The target is an EthD domain-containing protein from Herpotrichiellaceae.

Target sequence: MATKQKVLRVSMYLKRNPNLTEEEFNHYWSHVHGPLVRPLVEKYGILKYTQYHTSSAVQQSTMAAWPELKALDVTPYDGVAEFLVRDNVEGIKRSRDDPFFVEKVRPDEEKFFDVKGMAWTIGWEEVYVLDGKIVSDEEAWRHAP

Starting minibinder sequence: NPSPADLDLSKYKDPKVRKLMKKMRSLYRKVIADEGGEGYEALSPEDQEYYRDNLVTFFVHFRKANQ

In silico complex, binder last:
């Protein structure tokens, strides 16, 4: 018998460092910062860490193929870092106090995104379809195991 | 449409800049190599630090010389 568990998502909305192009920002984030961060994410029991790259090129090609989307607003952010945690944000909070974050990760953030312009949200996530399959009502409150 | 992996070193006349561009090109090639998406993590700790410290400078010099 499965018990639903509340899963929280913290999203950090990034604007690229104005000194970088989108391609340079995406390269730094994917190839340097992501690998730098993920051992810390694992250490503090964060369930999932993803990078959502909101490329202008992908958006433009999508709108060319689906013109109705041009009537909708596009956010001013270049990407979203998302962290999934169980019950509360203490794992994320403690990770930010870790000497590795303070000495290595935090200084690295300023190299590729505008830290002052960052926005964030926190909420819960509900999953209704996963990998093309309907998720049962018992599983609606969970990500993949 | 040149890639930083294929940059032309002769475009960089300042010896200090050319030295940086040469080392960064080598590291950049290793970082973008498709070996399970772990190119950066395969670098030595010393090379990782150098890459982090100089990647933005590398991009700026490359862009100025090629655009």
């Amino acid at each position: 018998m499965a018990t639903k568990q509340k899963v929280l998502r913290v999203s950090m909305y990034l604007k690229r460092n104005p000194n970088l192009t989108e391609e340079e920002f995406n390269h730094y984030w994917s190839h340097v910062h992501g690998p730098l961060v993920r051992p810390l994410v694992e250490k503090y029991g964060i369930l999932k860490y993803t990078q959502y790259h909101t490329s202008s090129a992908v958006q433009q090609s999508t709108m060319a193929a689906w013109p109705e989307l041009k009537a909708l607003d596009v956010t001013p952010y270049d990407g979203v870092a998302e962290f999934l945690v169980r019950d509360n944000v203490e794992g994320i909070k403690r990770s930010r106090d870790d000497p590795f974050f303070v000495e290595k990760v935090r200084p690295d953030e300023e190299k590729f995104f505008d830290v002052k312009g960052m926005a964030w949200t926190i909420g819960w996530e509900e999953v209704y379809v996963l990998d093309g399959k309907i998720v049962s009502d018992e599983e609606a409150w969970r990500h993949a195991p | 449409n040149p890639s930083p992996a294929d940059l032309d070193l002769s475009k960089y006349k300042d010896p200090k800049v050319r030295k940086l561009m040469k080392k960064m090109r080598s590291l950049y090639r290793k970082v973008i190599a498709d070996e399970g998406g772990e190119g950066y993590e395969a670098l030595s700790p010393e090379d990782q630090e150098y890459y982090r410290d100089n990647l933005v400078t590398f991009f700026v010099h490359f862009r100025k010389a090629n655009q």

All structures and binding outcomes here are computed predictions, with no experimental measurements behind them.

The first variant carries Y40V. In the binder's second helix, Tyr40 rests against the target's His31, Val32 and Pro35. The mutation is disfavored by the calculation, and the starting design remains the current lead. Valine still meets His31 and Val32 and makes a backbone hydrogen bond with His31, but it no longer reaches Pro35. A small branched side chain probably covers this patch less well than a ring.

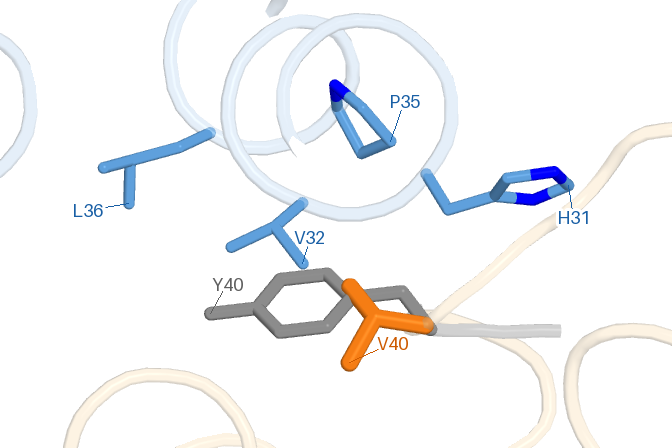
Y40V is shown with target His31, Val32, Pro35 and Leu36, with the old side chain in gray, the new one in orange and target residues in blue. The close-ups each come from a single predicted structure, whose polar contacts are dashed; only those that persist from model to model count as bonds in the text.

Y51M replaces a tyrosine in the binder's third helix that hydrogen-bonds to target His27 and lies against Val32. This variant ranks lower. Methionine keeps the Val32 contact but loses the hydrogen bond, and nearby contacts rearrange, with binder Phe59 also leaving His27. The tyrosine may therefore both anchor the histidine and help seat its neighbors.

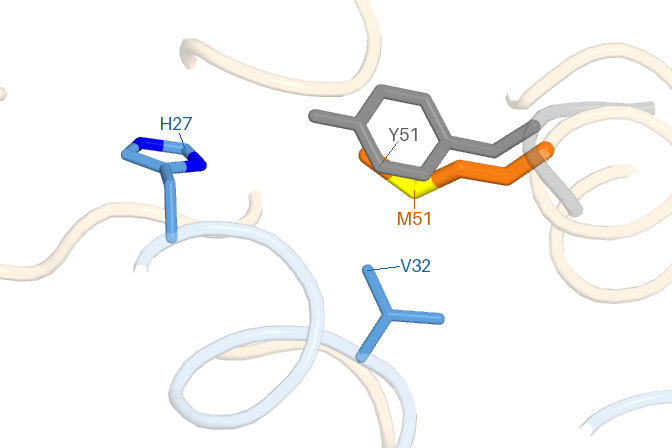
Y51M is shown with target His27 and Val32.

Y40F/E41L changes the binder's Tyr40, on the target's His31, Val32 and Pro35 patch, together with Glu41, which touches target Pro35 and forms a salt bridge with Arg38. The pair outperforms the starting design in silico and becomes the current lead. Phe40 keeps a ring against His31 and Val32, Leu41 lies on Pro35, and binder Glu38 takes over the salt bridge. Nonpolar leucine plausibly suits the proline while the charge pairing survives, though neither mutation can be credited alone.

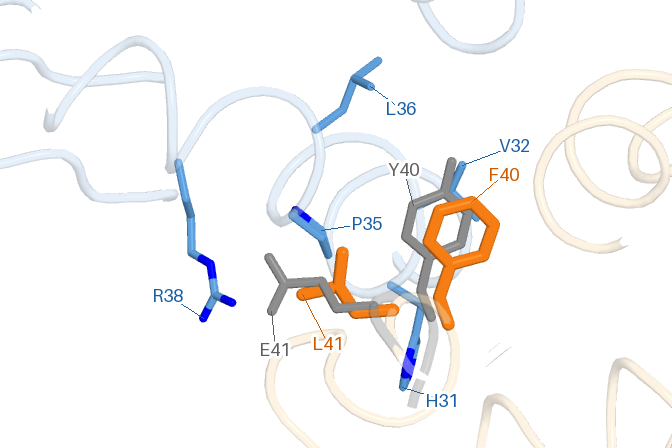
Y40F/E41L is shown with target His31, Val32, Pro35, Leu36 and Arg38.

D6N/L41S alters binder Asp6, a loop residue with no steady target contact, and Leu41, which sits on target Pro35. The combination is expected to hurt binding. Ser41 hydrogen-bonds to target Arg38 but gives up Pro35, and binder Glu38 loses its salt bridge. Although binder Phe40 now reaches Pro35, this looks like a poor exchange, and D6N may also contribute.

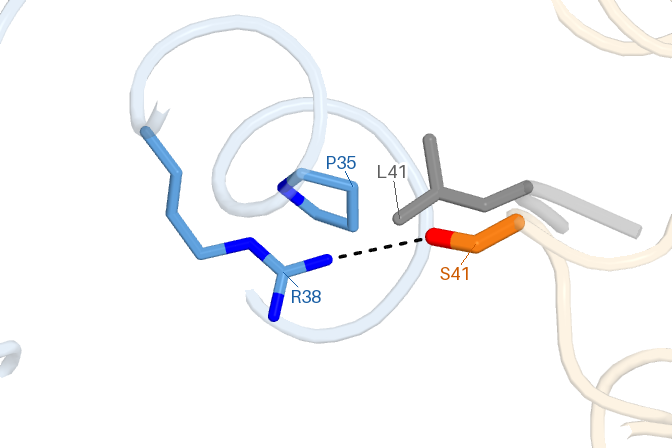
L41S is shown with target Pro35 and Arg38.

V17E places a charge in the binder's first helix, where Val17 has no lasting contact with the target. The variant underperforms in silico. Glutamate finds no target partner either, so the contacts do not explain the result. An effect on the binder's own fold is one possibility.

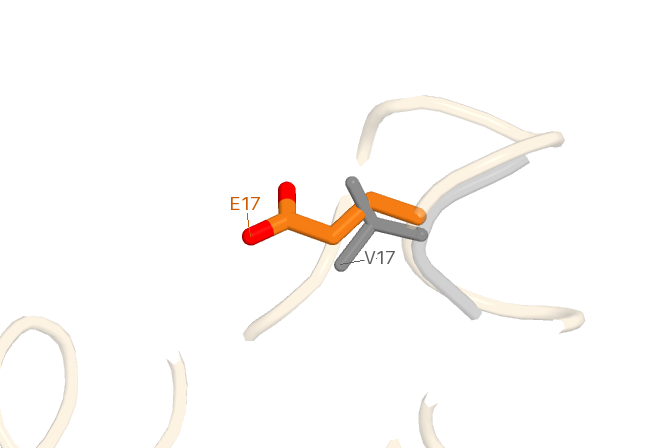
V17E is shown with no target residue close enough to draw.

G36L/Y51Q combines changes at binder Gly36, a loop residue that grazes target Ser30, Pro35 and Arg38, and at Tyr51, the partner of target His27 and Val32. The calculation strongly disfavors this variant and cannot place it on the target with confidence. Losing the tyrosine may be costly, as with Y51M, but the loop may also need glycine's flexibility.

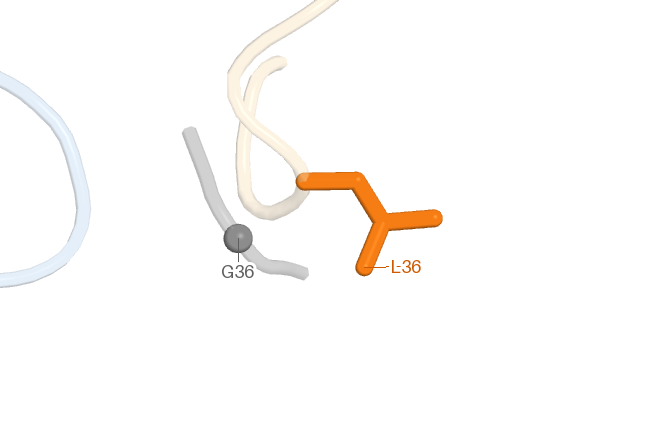
G36L is shown with no target residue in drawing range.

In I32M/R52F, the first mutation replaces a residue of the binder's first helix that only brushes target His27 and His31. The second removes Arg52 from the third helix, where it touches target Val32, makes a backbone hydrogen bond with Lys111 and lies near the like-charged Lys104. The variant ranks far lower. No reliable binding arrangement emerges, so the contacts cannot show which mutation is responsible.

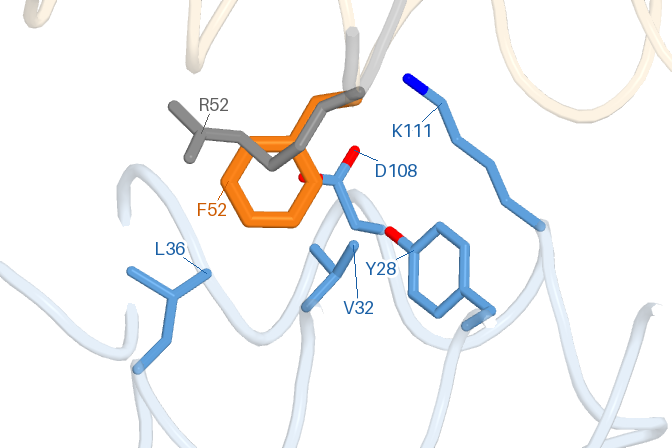
R52F is shown with target Tyr28, Val32, Leu36, Asp108 and Lys111.

D34E lengthens a binder loop residue that makes only glancing contact with target His31. The mutation is favored by the calculation and joins Y40F/E41L in the current lead. Glu34 has the same charge and the same marginal contact, so the interface offers no clear explanation for the gain.

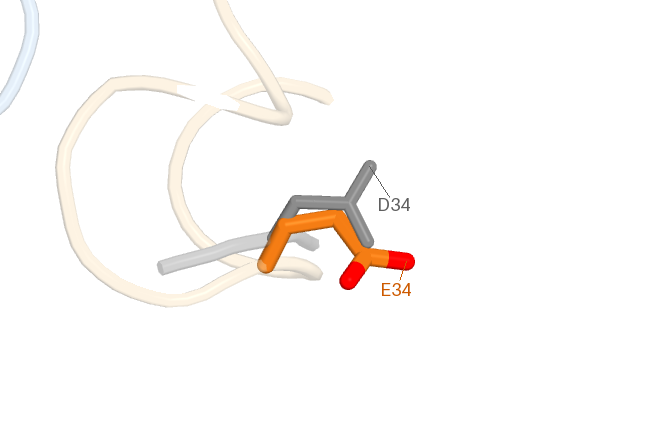
D34E is shown with no target residue near enough to include.

Y50F removes a hydroxyl from Tyr50, which lies in the binder's third helix without steadily touching the target. The ranking is essentially unchanged, and the current lead keeps tyrosine. Phenylalanine does not engage the target either, suggesting that this hydroxyl matters little.

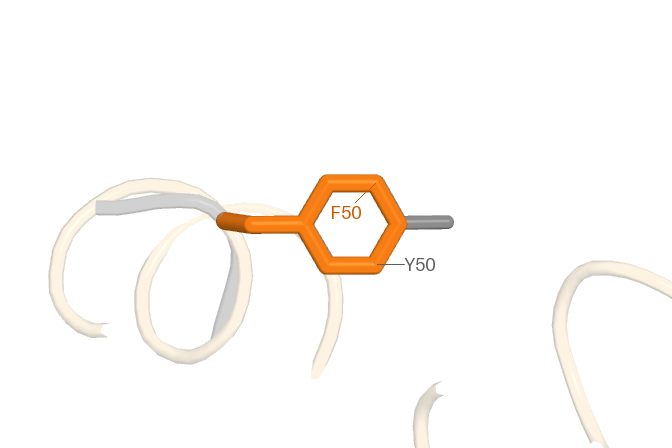
Y50F is shown with no target residue close enough to draw.

R52Y changes only binder Arg52, which in the current lead touches target Val32, forms a salt bridge with Asp108 and makes a backbone hydrogen bond with Lys111. This variant underperforms by a wide margin in silico. Tyrosine retains the backbone bond and trades Val32 for target Leu36, but a neutral ring cannot form the salt bridge. Losing arginine's charge and reach is a likely cause, and could also account for the I32M/R52F result.

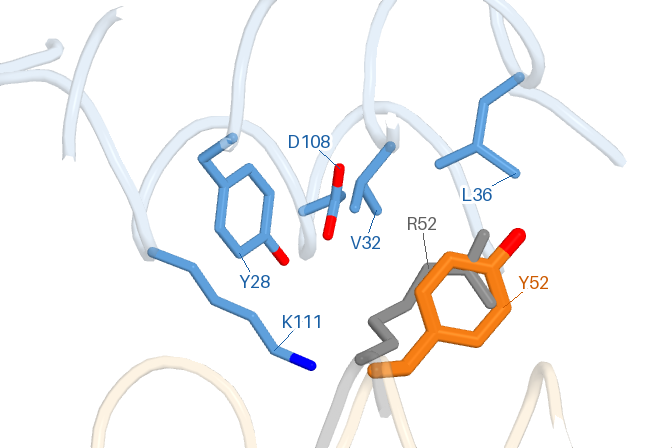
R52Y is shown with target Tyr28, Val32, Leu36, Asp108 and Lys111.

K11Q neutralizes a binder loop lysine that has no steady partner on the target. It is expected neither to help nor to hurt, and is not carried forward. Gln11 also stays off the interface, where this charge appears dispensable.

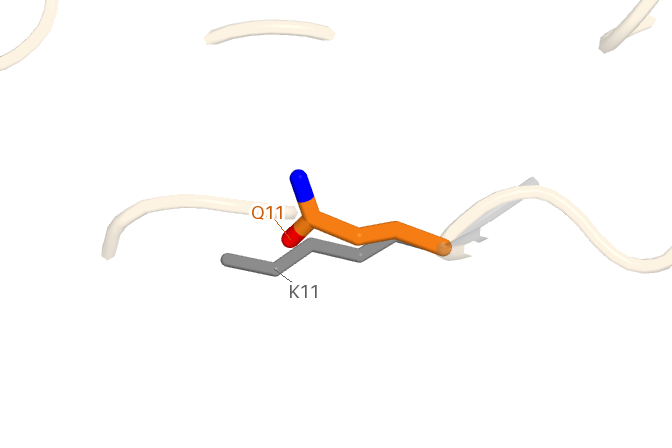
K11Q is shown with no target residue in drawing range.

L55Y enlarges Leu55, which extends from the binder's third helix onto target His27 and Tyr28. The calculation disfavors the change. Tyrosine keeps both contacts, adds target Leu20 and Glu24, and hydrogen-bonds to the Glu24 backbone. Elsewhere, however, binder Phe40 leaves target His31, binder Phe59 leaves His27, and binder Arg52 loses its backbone bond with Lys111. The larger ring seems to gain its contacts by unsettling the rest of the interface.

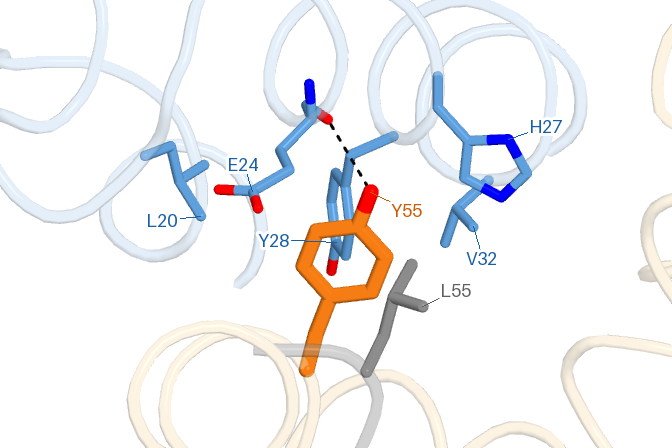
L55Y is shown with target Leu20, Glu24, His27, Tyr28 and Val32.

R63L acts toward the end of the binder's third helix. There Arg63 hydrogen-bonds to the backbone of target Asn19, lies against Thr21 and Glu24, and forms a salt bridge with Glu24. The mutation is expected to hurt binding severely, and the modelled complex becomes uncertain. Leucine can supply neither polar interaction, which suggests that arginine anchors this end of the helix.

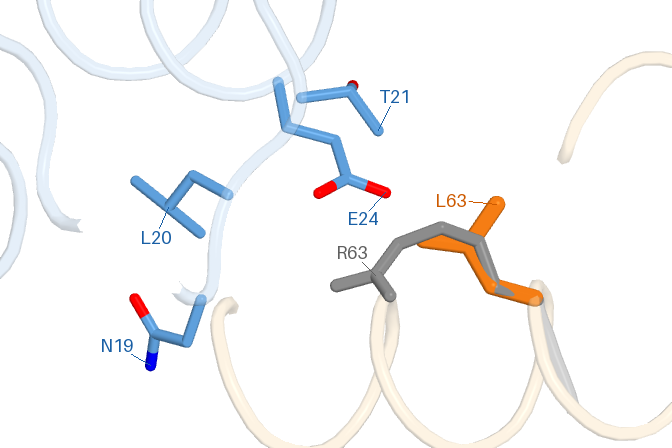
R63L, with the variant laid onto the earlier design's pose, is shown with target Asn19, Leu20, Thr21 and Glu24.

E38V/L55K replaces binder Glu38, the second-helix residue paired with target Arg38, and binder Leu55, which rests on target His27 and Tyr28. The variant ranks far below the current lead, with no trustworthy placement on the target. Valine cannot form the salt bridge, and lysine would bring a charge to a site that accommodates nonpolar leucine. Either or both could be responsible.

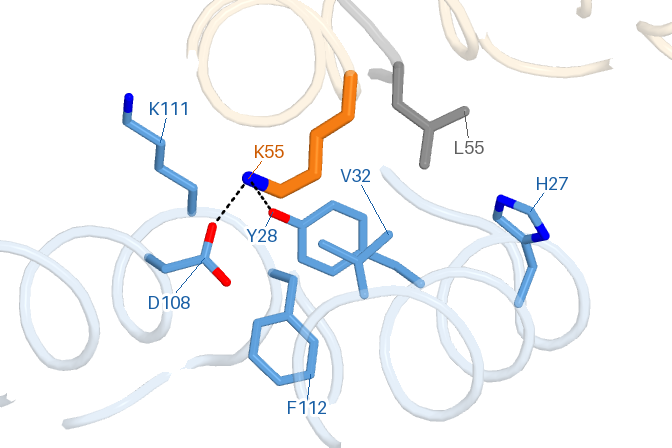
L55K is shown with target His27, Tyr28, Val32, Asp108, Lys111 and Phe112.

E34G/L41A shortens two binder residues: Glu34, which skims target His31, and Leu41, which covers target Pro35. Together the mutations are strongly disfavored by the calculation. Gly34 stays at the fringe of His31, while Ala41 has no steady target contact. Losing leucine's contact with the proline would fit the D6N/L41S result, although glycine may also loosen the loop.

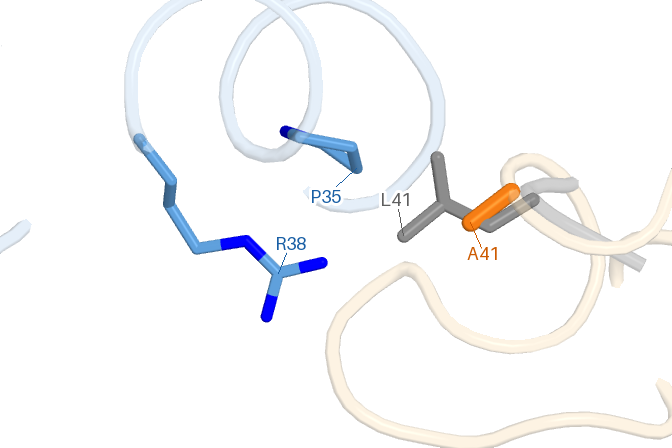
L41A is shown with target Pro35 and Arg38.

E34K reverses the charge of binder Glu34, at the edge of target His31. The variant ranks about level with the current lead, which keeps glutamate. Lysine touches His31 just as lightly. Charge thus seems unimportant here, and the earlier gain over aspartate may reflect a preference of the loop for a longer side chain.

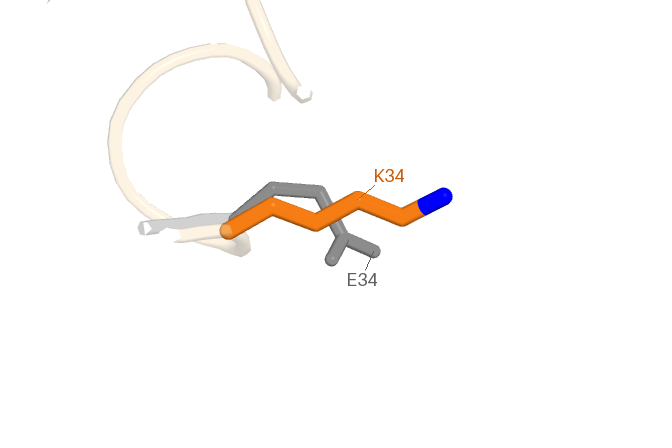
E34K is shown with no target residue near enough to include.

V56I adds a carbon to Val56, which sits in the binder's third helix against target Leu20. The mutation is expected to help, and it enters the current lead. Isoleucine meets the same leucine, and its extra nonpolar bulk probably fills the space more snugly.

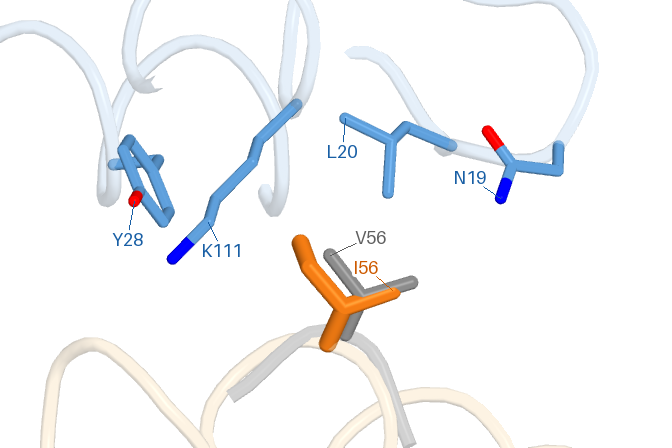
V56I is shown with target Asn19, Leu20, Tyr28 and Lys111.

N1S changes the binder's first residue, which makes no sustained contact with the target. The calculation shows no real preference, so asparagine stays. Serine likewise has no target partner, consistent with a terminus that plays little part in the interface.

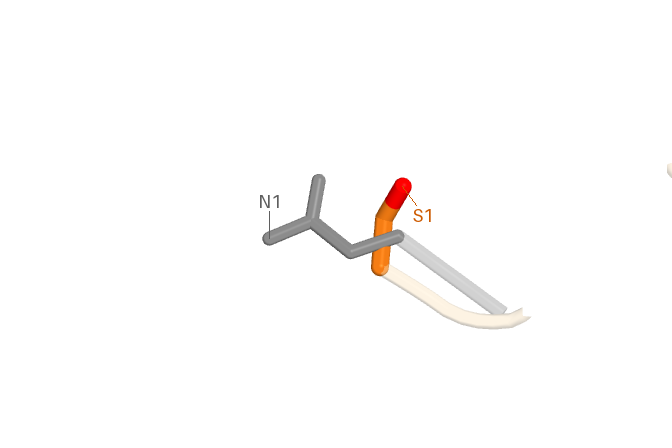
N1S is shown with no target residue close enough to draw.

S44D adds a negative charge at Ser44, in the loop between the binder's second and third helices and out of steady contact with the target. The variant ranks lower and is set aside. Asp44 makes no steady contact either, leaving the result unexplained by the interface. It may disturb the turn that positions the two helices.

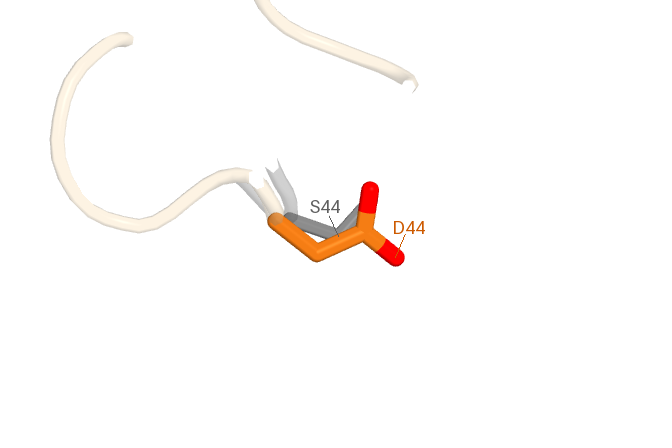
S44D is shown with no target residue in drawing range.

The best design overall carries D34E/Y40F/E41L/V56I. It ranks far higher than the starting design, and its interface is predicted with confidence.

Final sequence: NPSPADLDLSKYKDPKVRKLMKKMRSLYRKVIAEEGGEGFLALSPEDQEYYRDNLITFFVHFRKANQ

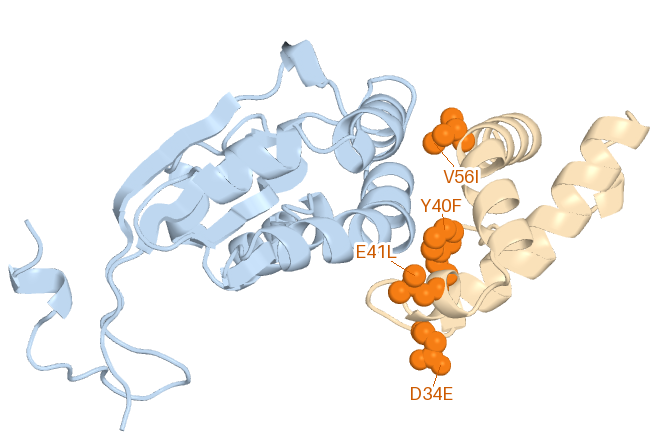
The whole final complex is shown with the target in pale blue, the binder in pale orange and the side chains that differ from the start as orange spheres.

Against this target, the predictions favor a binder that combines closely fitted nonpolar and aromatic side chains with complementary charges. The binder's third helix carries much of the interface. Arginine is preferred at position 52, opposite target Asp108, and at position 63, opposite target Glu24 and the Asn19 backbone. Position 51 favors tyrosine, which hydrogen-bonds to target His27. Leucine suits position 55, against target His27 and Tyr28, and isoleucine is preferred to valine at position 56, against target Leu20.

In the binder's second helix, the favored arrangement has an aromatic ring at position 40 over target His31, Val32 and Pro35, leucine at 41 on Pro35, and glutamate at 38 paired with target Arg38. The evidence for positions 38 and 41 comes only from double mutations. The modelled interface also includes binder Tyr28 on target His27, binder Val31 on His31, binder Phe59 on Glu24 and His27, and a salt bridge from binder Asp53 to Lys111, although no variant tests these positions.

The calculations argue against replacing either interface arginine or Tyr51 of the binder, shrinking positions 40 or 41, or placing a bulky ring, and possibly a charge, at position 55. Residues with little or no target contact also deserve care: glutamate is favored over aspartate at binder position 34, while the acidic replacements at 17 and 44 are disfavored.